# A nanobody against a bacterial HTH arsR-type domain-containing protein

Target, a bacterial HTH arsR-type domain-containing protein: MEEGMKMDKLTNTFKVLSDDTRLRILMLLYMQDLCVCQMCGILQISQPSVSKNLAKLRDMNIVIDTRKEKFIEYSIMRDNQDNTFLISILTQLQDNLEKYPVLLDDNQRILDKDHFLNLCDNKSN

Starting nanobody, numbered sequentially along the chain: QVQLVESGGGLVQPGGSLRLSCAASGFTLSDYQNYWVRQAPGKGPEWLSHMLGSSGSTKYTDSVKGRFTISRDNAKNTLYLQMNSLKPDDTAVYYCVALGRTPSSGNYWGQGTQVTVSS

The predicted pose of the binder on its target:
């Protein structure tokens, strides 16, 4: 098969989602394109941890970074067909967000995203 | 054109009640996460309550739980906040917020409506 065995892409999706930090990052990026500083503030997680997980997601072609004026913004690569199943899982979690208190709390802090941008100053991330 | 328009604010005595309305146009409220947020003088924004998705699941911050009730009339595309047992500490500008469920959906804030609780 061209992509090797489809089982590898499937299991890699679950391996990505099995990490609490990566799952929380993806749930935020499902709703908003964000910079590292915003994700750190919303998730209440250190910048090295967020950056490490974003690098892994980028290497797997799940997220992409884009330069915007003064910031680097991260987005889910929604046009990548390899991500269709991942996105369907995130959609299902978003529709049931109240069942997952940590994800719900993260979601509420999106309202303050601009505050966190200023805390990392206006350099990249 | 997209709008959120709040109404129903005003001056009320402590212990009184107000009902805020937020009429949405240009988009469907139930496709968004809906919030009531307030900002008191000299303070940062405080989320109070939200209503998620078409299911209408609700949650309240502790300071208003039991006193405030969020509801939505999907036919009128209108969000409500029933505020009972009002206290002077509830004095603030109250905002209706619709938070997009994807980056392309946008995020919308109303202009705010003033609520003043004073004897």
């Amino acid at each position: 098969m061209e992509e090797g065995m489809k089982m590898d892409k499937l299991t890699n999706t679950f391996k990505v989602l099995s990490d609490d930090t990566r799952l929380r990052i993806l749930m935020l990026l499902y709703m908003q394109d964000l910079c590292v500083c915003q994700m750190c503030g919303i998730l209440q997680i250190s910048q090295p941890s967020v950056s490490k997980n974003l690098a892994k997601l980028r290497d797997m072609n799940i997220v992409i970074d884009t330069r915007k004026e003064k910031f680097i913004e991260y987005s889910i690569m929604r046009d990548n067909q390899d991500n269709t199943f991942l996105i369907s899982i995130l959609t299902q979690l978003q529709d049931n967000l109240e069942k997952y208190p940590v994800l719900l709390d993260d979601n509420q802090r999106i309202l303050d995203k601009d505050h966190f941008l200023n805390l990392c100053d206006n350099k990249s991330n | 054109q997209v709008q959120l328009v709040e109404s129903g604010g005003g001056l009320v005595q402590p212990g009184g009640s107000l009902r805020l309305s937020c009429a949405a146009s240009g988009f469907t409220l139930s496709d968004y996460q809906n919030y009531w947020v307030r900002q008191a003088p000299g303070k940062g924004p405080e989320w109070l309550s939200h209503m998620l998705g078409s299911s209408g699941s609700t949650k309240y911050t502790d300071s208003v739980k039991g006193r405030f009730t969020i509801s939505r009339d999907n036919a009128k595309n209108t969000l409500y906040l029933q505020m009972n047992s009002l206290k002077p500490d509830d004095t603030a500008v109250y905002y209706c917020v619709a938070l997009g469920r994807t980056p392309s959906s946008g995020n919308y804030w109303g202009q705010g409506t003033q609520v003043t609780v004073s004897s």

All structures and binding changes here were computed from modelled interfaces, and none was measured.

## The middle of CDR3 and other loop positions

The first candidate, P103->Y in the nanobody's CDR3, was predicted to bind far more weakly than the starting design. The proline had rested against target M31, Q32 and D33, whereas the tyrosine version could not be placed reliably. Proline is compact and restricts the backbone, so the edit may have cost both fit and loop shape.

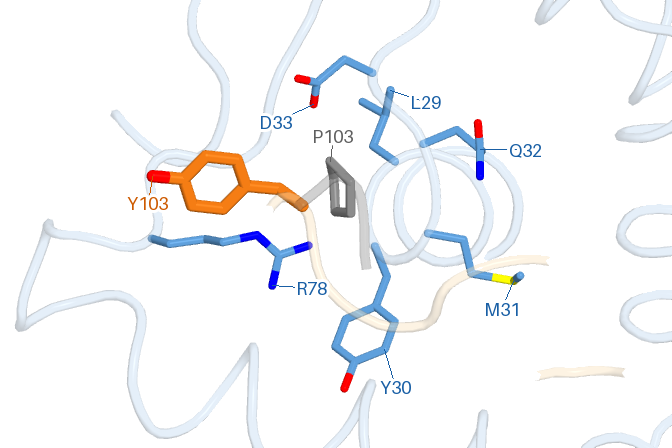
P103->Y overlaid on the earlier pose near target M31, Q32 and D33, with the old side chain gray, the new one orange and target residues blue. Only one of the repeated predictions is pictured each time, with dashes for its possible hydrogen bonds; the text goes by what most predictions agree on, which may be fewer bonds.

K59->N in CDR2 together with T102->D in CDR3 was expected to hurt badly. Binder K59 had lain against target L104, and T102 had only grazed target Y30 and M31. The new binding geometry was uncertain. Asparagine lacks lysine's long hydrocarbon stem, and aspartate puts a charge near largely nonpolar side chains, so either could have been responsible.

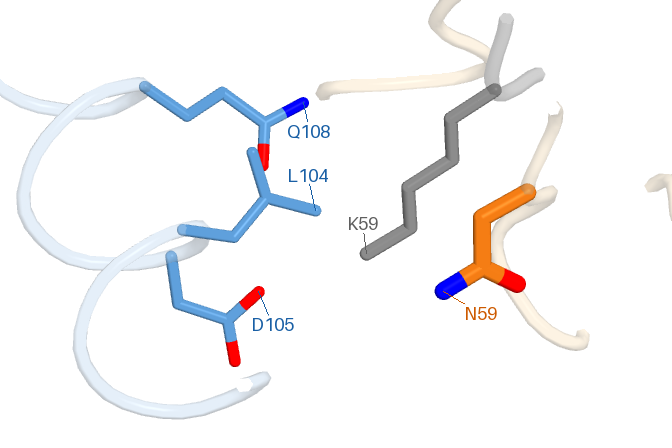
K59->N beside target L104, D105 and Q108.

With T102->L and P103->G, the nanobody was again predicted to bind much more weakly. No dependable arrangement emerged to show whether leucine improved on threonine's faint contact with target Y30 and M31. Glycine removed the ring that had met target M31 to D33, and may have left the loop too flexible.

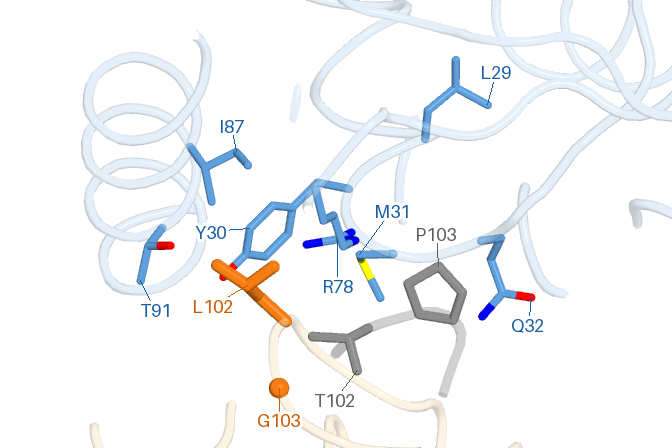
T102->L and P103->G on the earlier pose, near target Y30, M31, Q32 and I87.

The next candidate combined Y35->W in CDR1, S57->G in CDR2, and V97->T and P103->S in CDR3, and was expected to hurt severely. Binder Y35 had hydrogen-bonded to target N107 and touched Q108 and L111. Binder S57 had hydrogen-bonded to target E98, and V97 had sat against target L111. With those residues and the proline all replaced, the complex was poorly defined, and no single edit could be blamed.

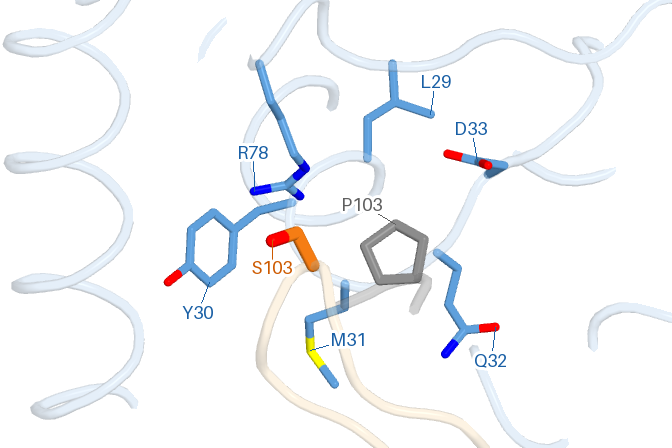
P103->S superimposed on the earlier pose, near target M31, Q32 and D33.

P103->E alone was predicted to bind far more weakly, and its placement was unreliable. Glutamate might have been repelled by target D33. However, neutral tyrosine had fared similarly, so loss of the proline's shape and snug contact was the simpler inference.

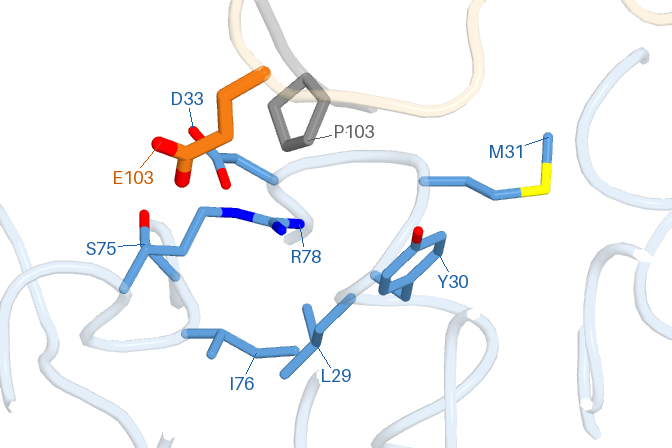
P103->E on the earlier pose, among target Y30, M31, D33 and R78.

## The target helices and the residues facing them

L52->I in CDR2 with R101->P in CDR3 was expected to hurt greatly. Binder L52 had only brushed target L97 and E98, but R101 had formed a salt bridge with target D95. The model found no convincing complex. Proline cannot supply that charge pairing and constrains the backbone, making it the likelier cause, though the edits were not separated.

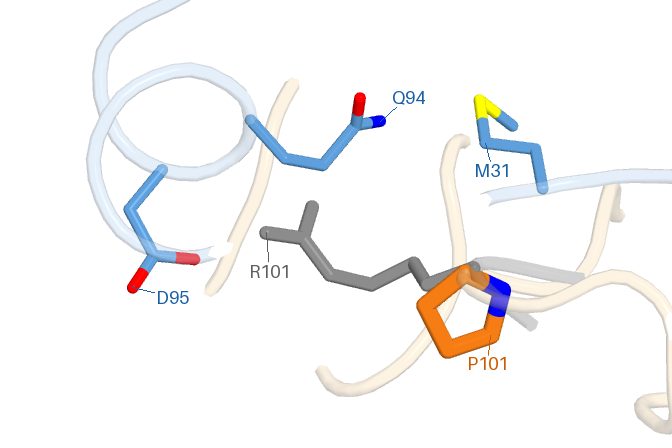
R101->P overlaid on the earlier pose beside target M31, Q94 and D95.

A candidate carrying Y35->H, R101->K, P103->N and, in CDR3, N107->A was predicted to bind much more weakly. Its position on the target was unresolved. Lysine kept the charge that had paired with target D95, but alanine could not reproduce binder N107's hydrogen bond to target Q32. The proline was gone too, as was the tyrosine that had met target N107, Q108 and L111, so this said little about lysine itself.

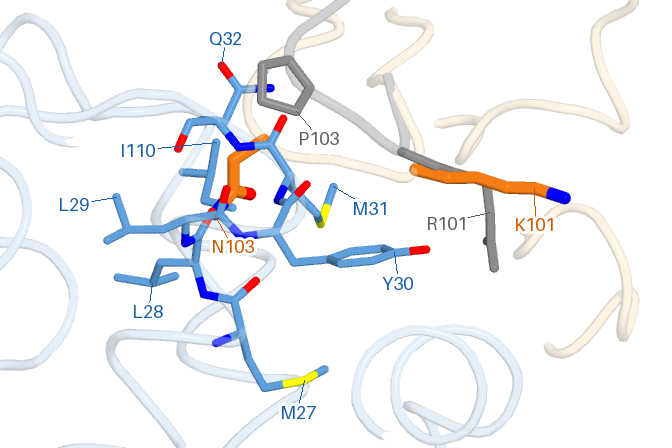
R101->K and P103->N on the earlier pose, near target Y30, M31 and Q32.

R101->F plus T102->N was also expected to hurt heavily. Phenylalanine offered no charge for target D95, while asparagine put a polar amide where threonine had skimmed target Y30 and M31. The loss of the salt bridge was a plausible cause, but the modelled complex was too uncertain to confirm it.

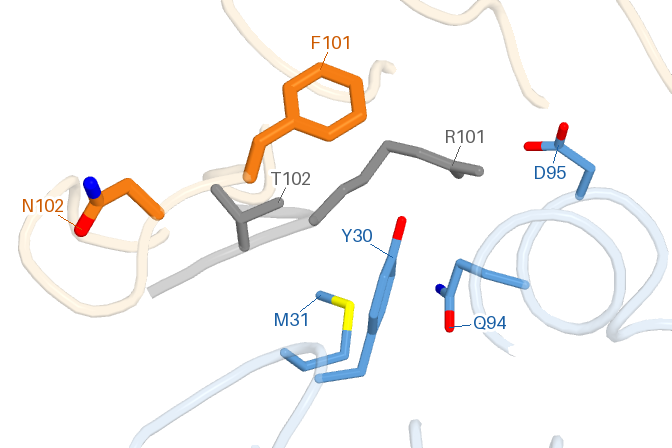
R101->F and T102->N with target Y30, M31, Q94 and D95.

Pairing Y35->F with R101->Y gave a design predicted to bind more weakly, by a smaller margin than the earlier candidates. Phenylalanine kept a ring for target Q108 and L111 but lacked the hydroxyl that had bonded to target N107. Tyrosine could not form a salt bridge with target D95. No trustworthy structure accounted for the milder loss.

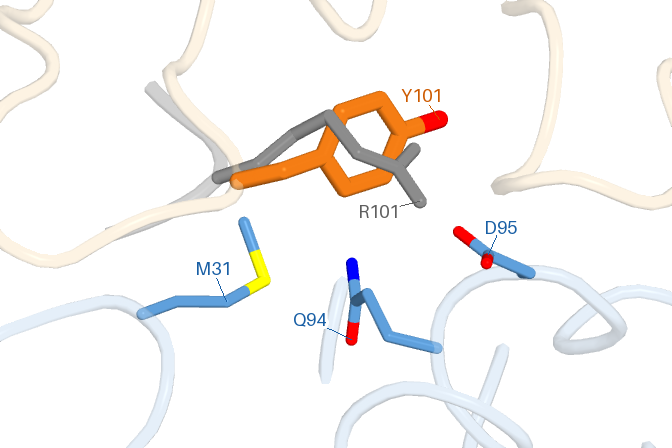
R101->Y laid over the earlier pose, near target M31, Q94 and D95.

H50->Y in CDR2 and L99->H in CDR3 were together expected to hurt a great deal. Binder H50 had touched target L104 and hydrogen-bonded to Q108, while L99 had nestled against target M31, I110 and L111. The candidate had no well-defined fit. A polar histidine may have suited that greasy patch poorly, or the larger tyrosine may have crowded its site.

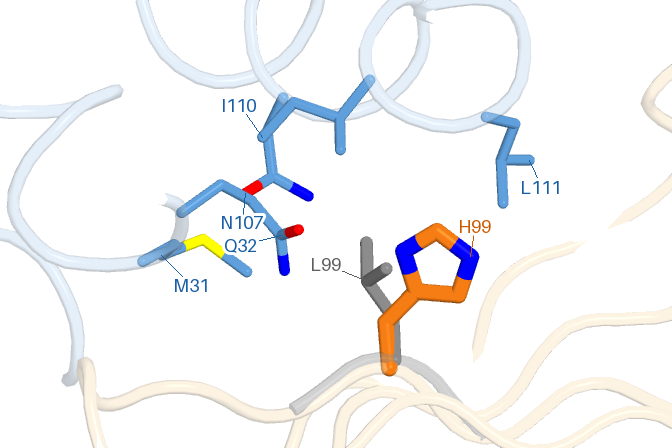
L99->H on the earlier pose, near target M31, I110 and L111.

## The surface around target Y30, Q32 and E98

The candidate with Q33->E in CDR1, L52->F in CDR2, and T102->Y and S105->P in CDR3 was predicted to bind more tightly. It replaced the starting sequence as the best design so far.

Binder Q33 had touched target M31 and hydrogen-bonded to target N107, whereas E33 bonded to target Q94. F52 lay against target E98 and L104, a fuller contact than the leucine's. Y102 went well beyond threonine's light touch, meeting target Y30, I76, R78 and I87 and forming a backbone-to-backbone hydrogen bond with Y30. P105 settled against target M31, Q32 and R78, where serine had made no lasting contact.

Binder R101 also gained contact with target Y30, M31 and Q94. Meanwhile, binder Y35 lost its bond to target N107, H50 its contact with target L104, and P103 its contact with target M31. The new rings seemed to cover underused surface, but the credit belonged to the edits as a group.

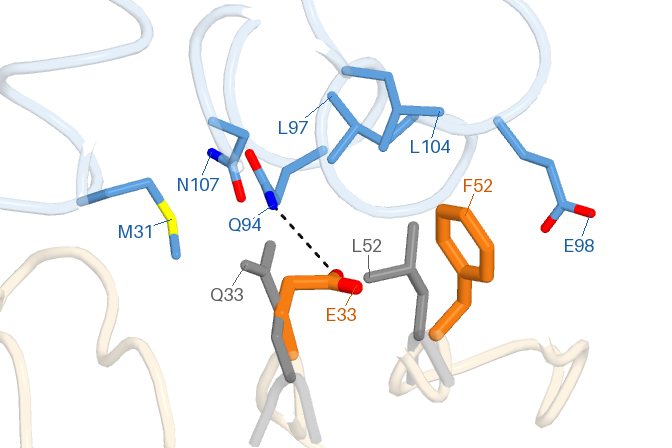
Q33->E and L52->F with target M31, Q94, L97, E98, L104 and N107.

Added to that design, the binder edit N107->T was expected to help, and it was carried forward. In this background the asparagine had made only glancing contact with target Q32, I110, L111 and K113. Threonine restored a hydrogen bond to target Q32, perhaps because its short, branched side chain held the hydroxyl in a suitable position.

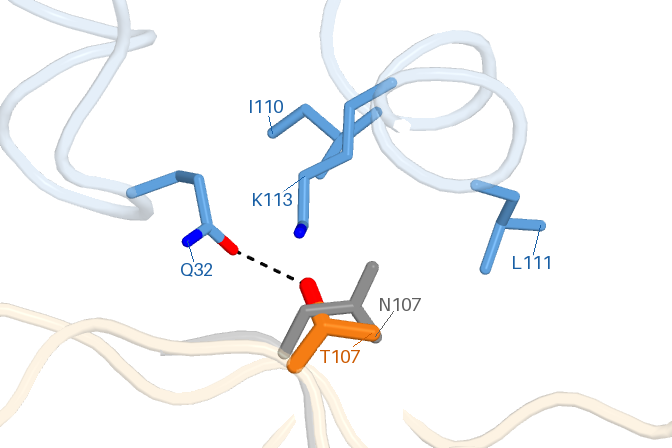
Binder N107->T beside target Q32, I110, L111 and K113.

## The neighborhood of target D95 and M31

S54->K in CDR2 was predicted to leave binding about the same, and was not kept. Serine had hardly reached target D95, and lysine formed a salt bridge with it, while binder R101 lost contact with target M31. That loss may have offset the gain, or a further charge may have added little at an aspartate already paired with R101.

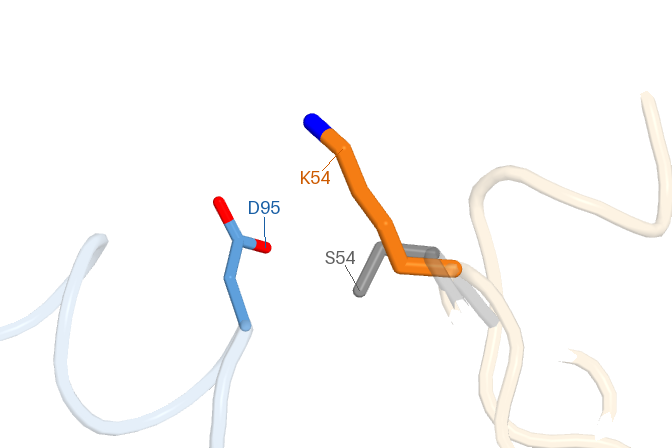
S54->K next to target D95.

L99->S with R101->F was predicted to bind far more weakly than the best design so far, with no reliable placement. Binder L99 had been touching target I110, and R101 had lain along target Y30, M31 and Q94 while pairing with D95. Serine offered little nonpolar surface and phenylalanine no charge, so both edits could have contributed.

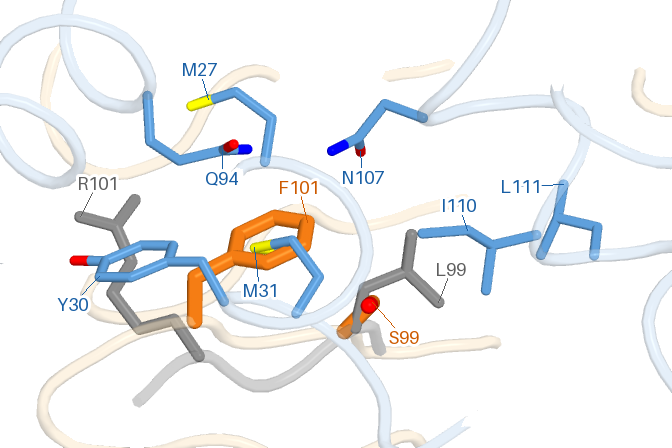
L99->S and R101->F over the earlier pose, near target Y30, M31, Q94 and I110.

G53->A and S54->K, both in CDR2, were expected to help, and this candidate became the best design so far. Glycine had made no stable contact, and alanine only brushed target D95. K54 now leaned against D95 without a salt bridge, while binder L99 lost contact with target I110 and R101 with target M31. Since lysine alone had been neutral, alanine appeared to make the difference, at least alongside it. The contacts did not explain the gain, though alanine may have steadied the loop.

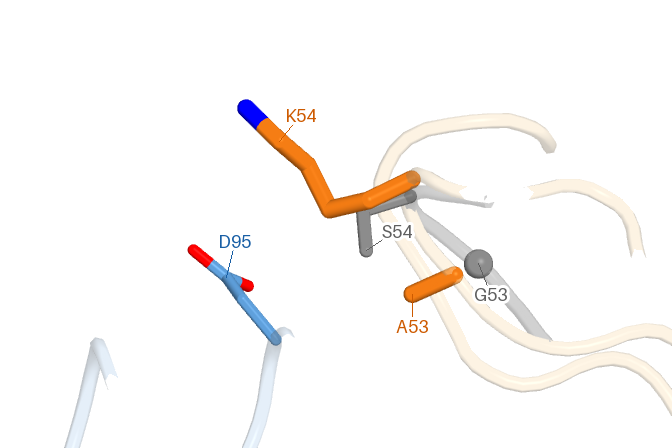
G53->A and S54->K beside target D95.

G100->R in CDR3 was expected to hurt sharply. Glycine had made only slight contact with target M31, and the arginine version yielded no credible complex. The loop may have needed glycine's small size or backbone freedom there.

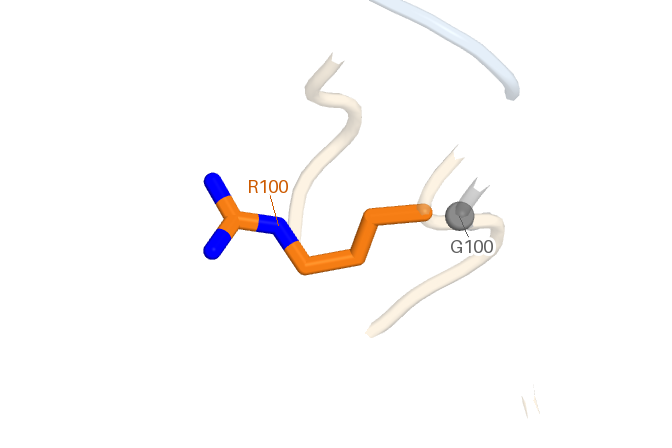
G100->R, with no target residue close enough to be drawn.

## What this target wants from a binder

The best design overall carried Q33->E, L52->F, G53->A, S54->K, T102->Y, S105->P and N107->T. It was predicted to bind far more tightly than the start, with a confidently modelled interface.

Final nanobody: QVQLVESGGGLVQPGGSLRLSCAASGFTLSDYENYWVRQAPGKGPEWLSHMFAKSGSTKYTDSVKGRFTISRDNAKNTLYLQMNSLKPDDTAVYYCVALGRYPSPGTYWGQGTQVTVSS

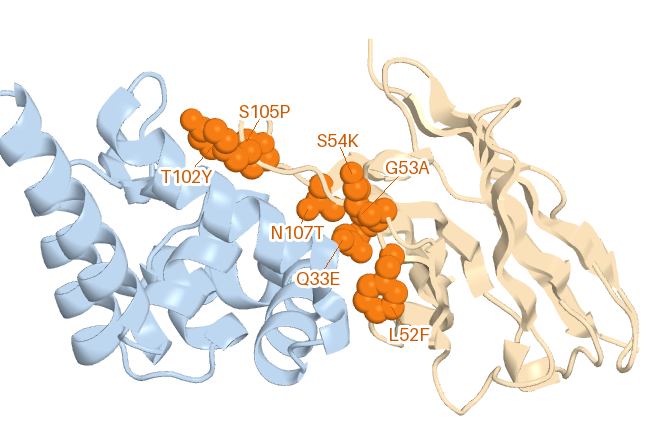
The whole final complex, with the target pale blue, the binder pale orange and side chains that differ from the start as orange spheres.

The predictions favored a CDR3 fitted closely to target Y30, M31 and Q32. That meant glycine at binder position 100, an aromatic ring at 102, prolines at 103 and 105, and a small hydrogen-bonding side chain at 107. Backbone hydrogen bonds from Y102, P103, G106 and T107 to target Y30, R78, M31 and Q32, respectively, suggested that loop shape mattered alongside side-chain chemistry.

On the helices, the favored design paired binder R101 with target D95, with A53 and K54 close by. Binder E33 hydrogen-bonded to target Q94, and the small hydroxyl side chains of S55 and S57 to target E98. Aromatic and aliphatic residues covered the rest: binder F52 on target L97, E98 and L104, Y35 and W47 on Q108, Y35, V37 and V97 on L111, and L99 on M31.

The predictions argued most directly against replacing binder P103 or putting arginine at 100. Candidates that removed R101 or made L99 polar were also predicted to bind more weakly, although those edits always came with others. An extra salt bridge to target D95 was not, by itself, expected to help.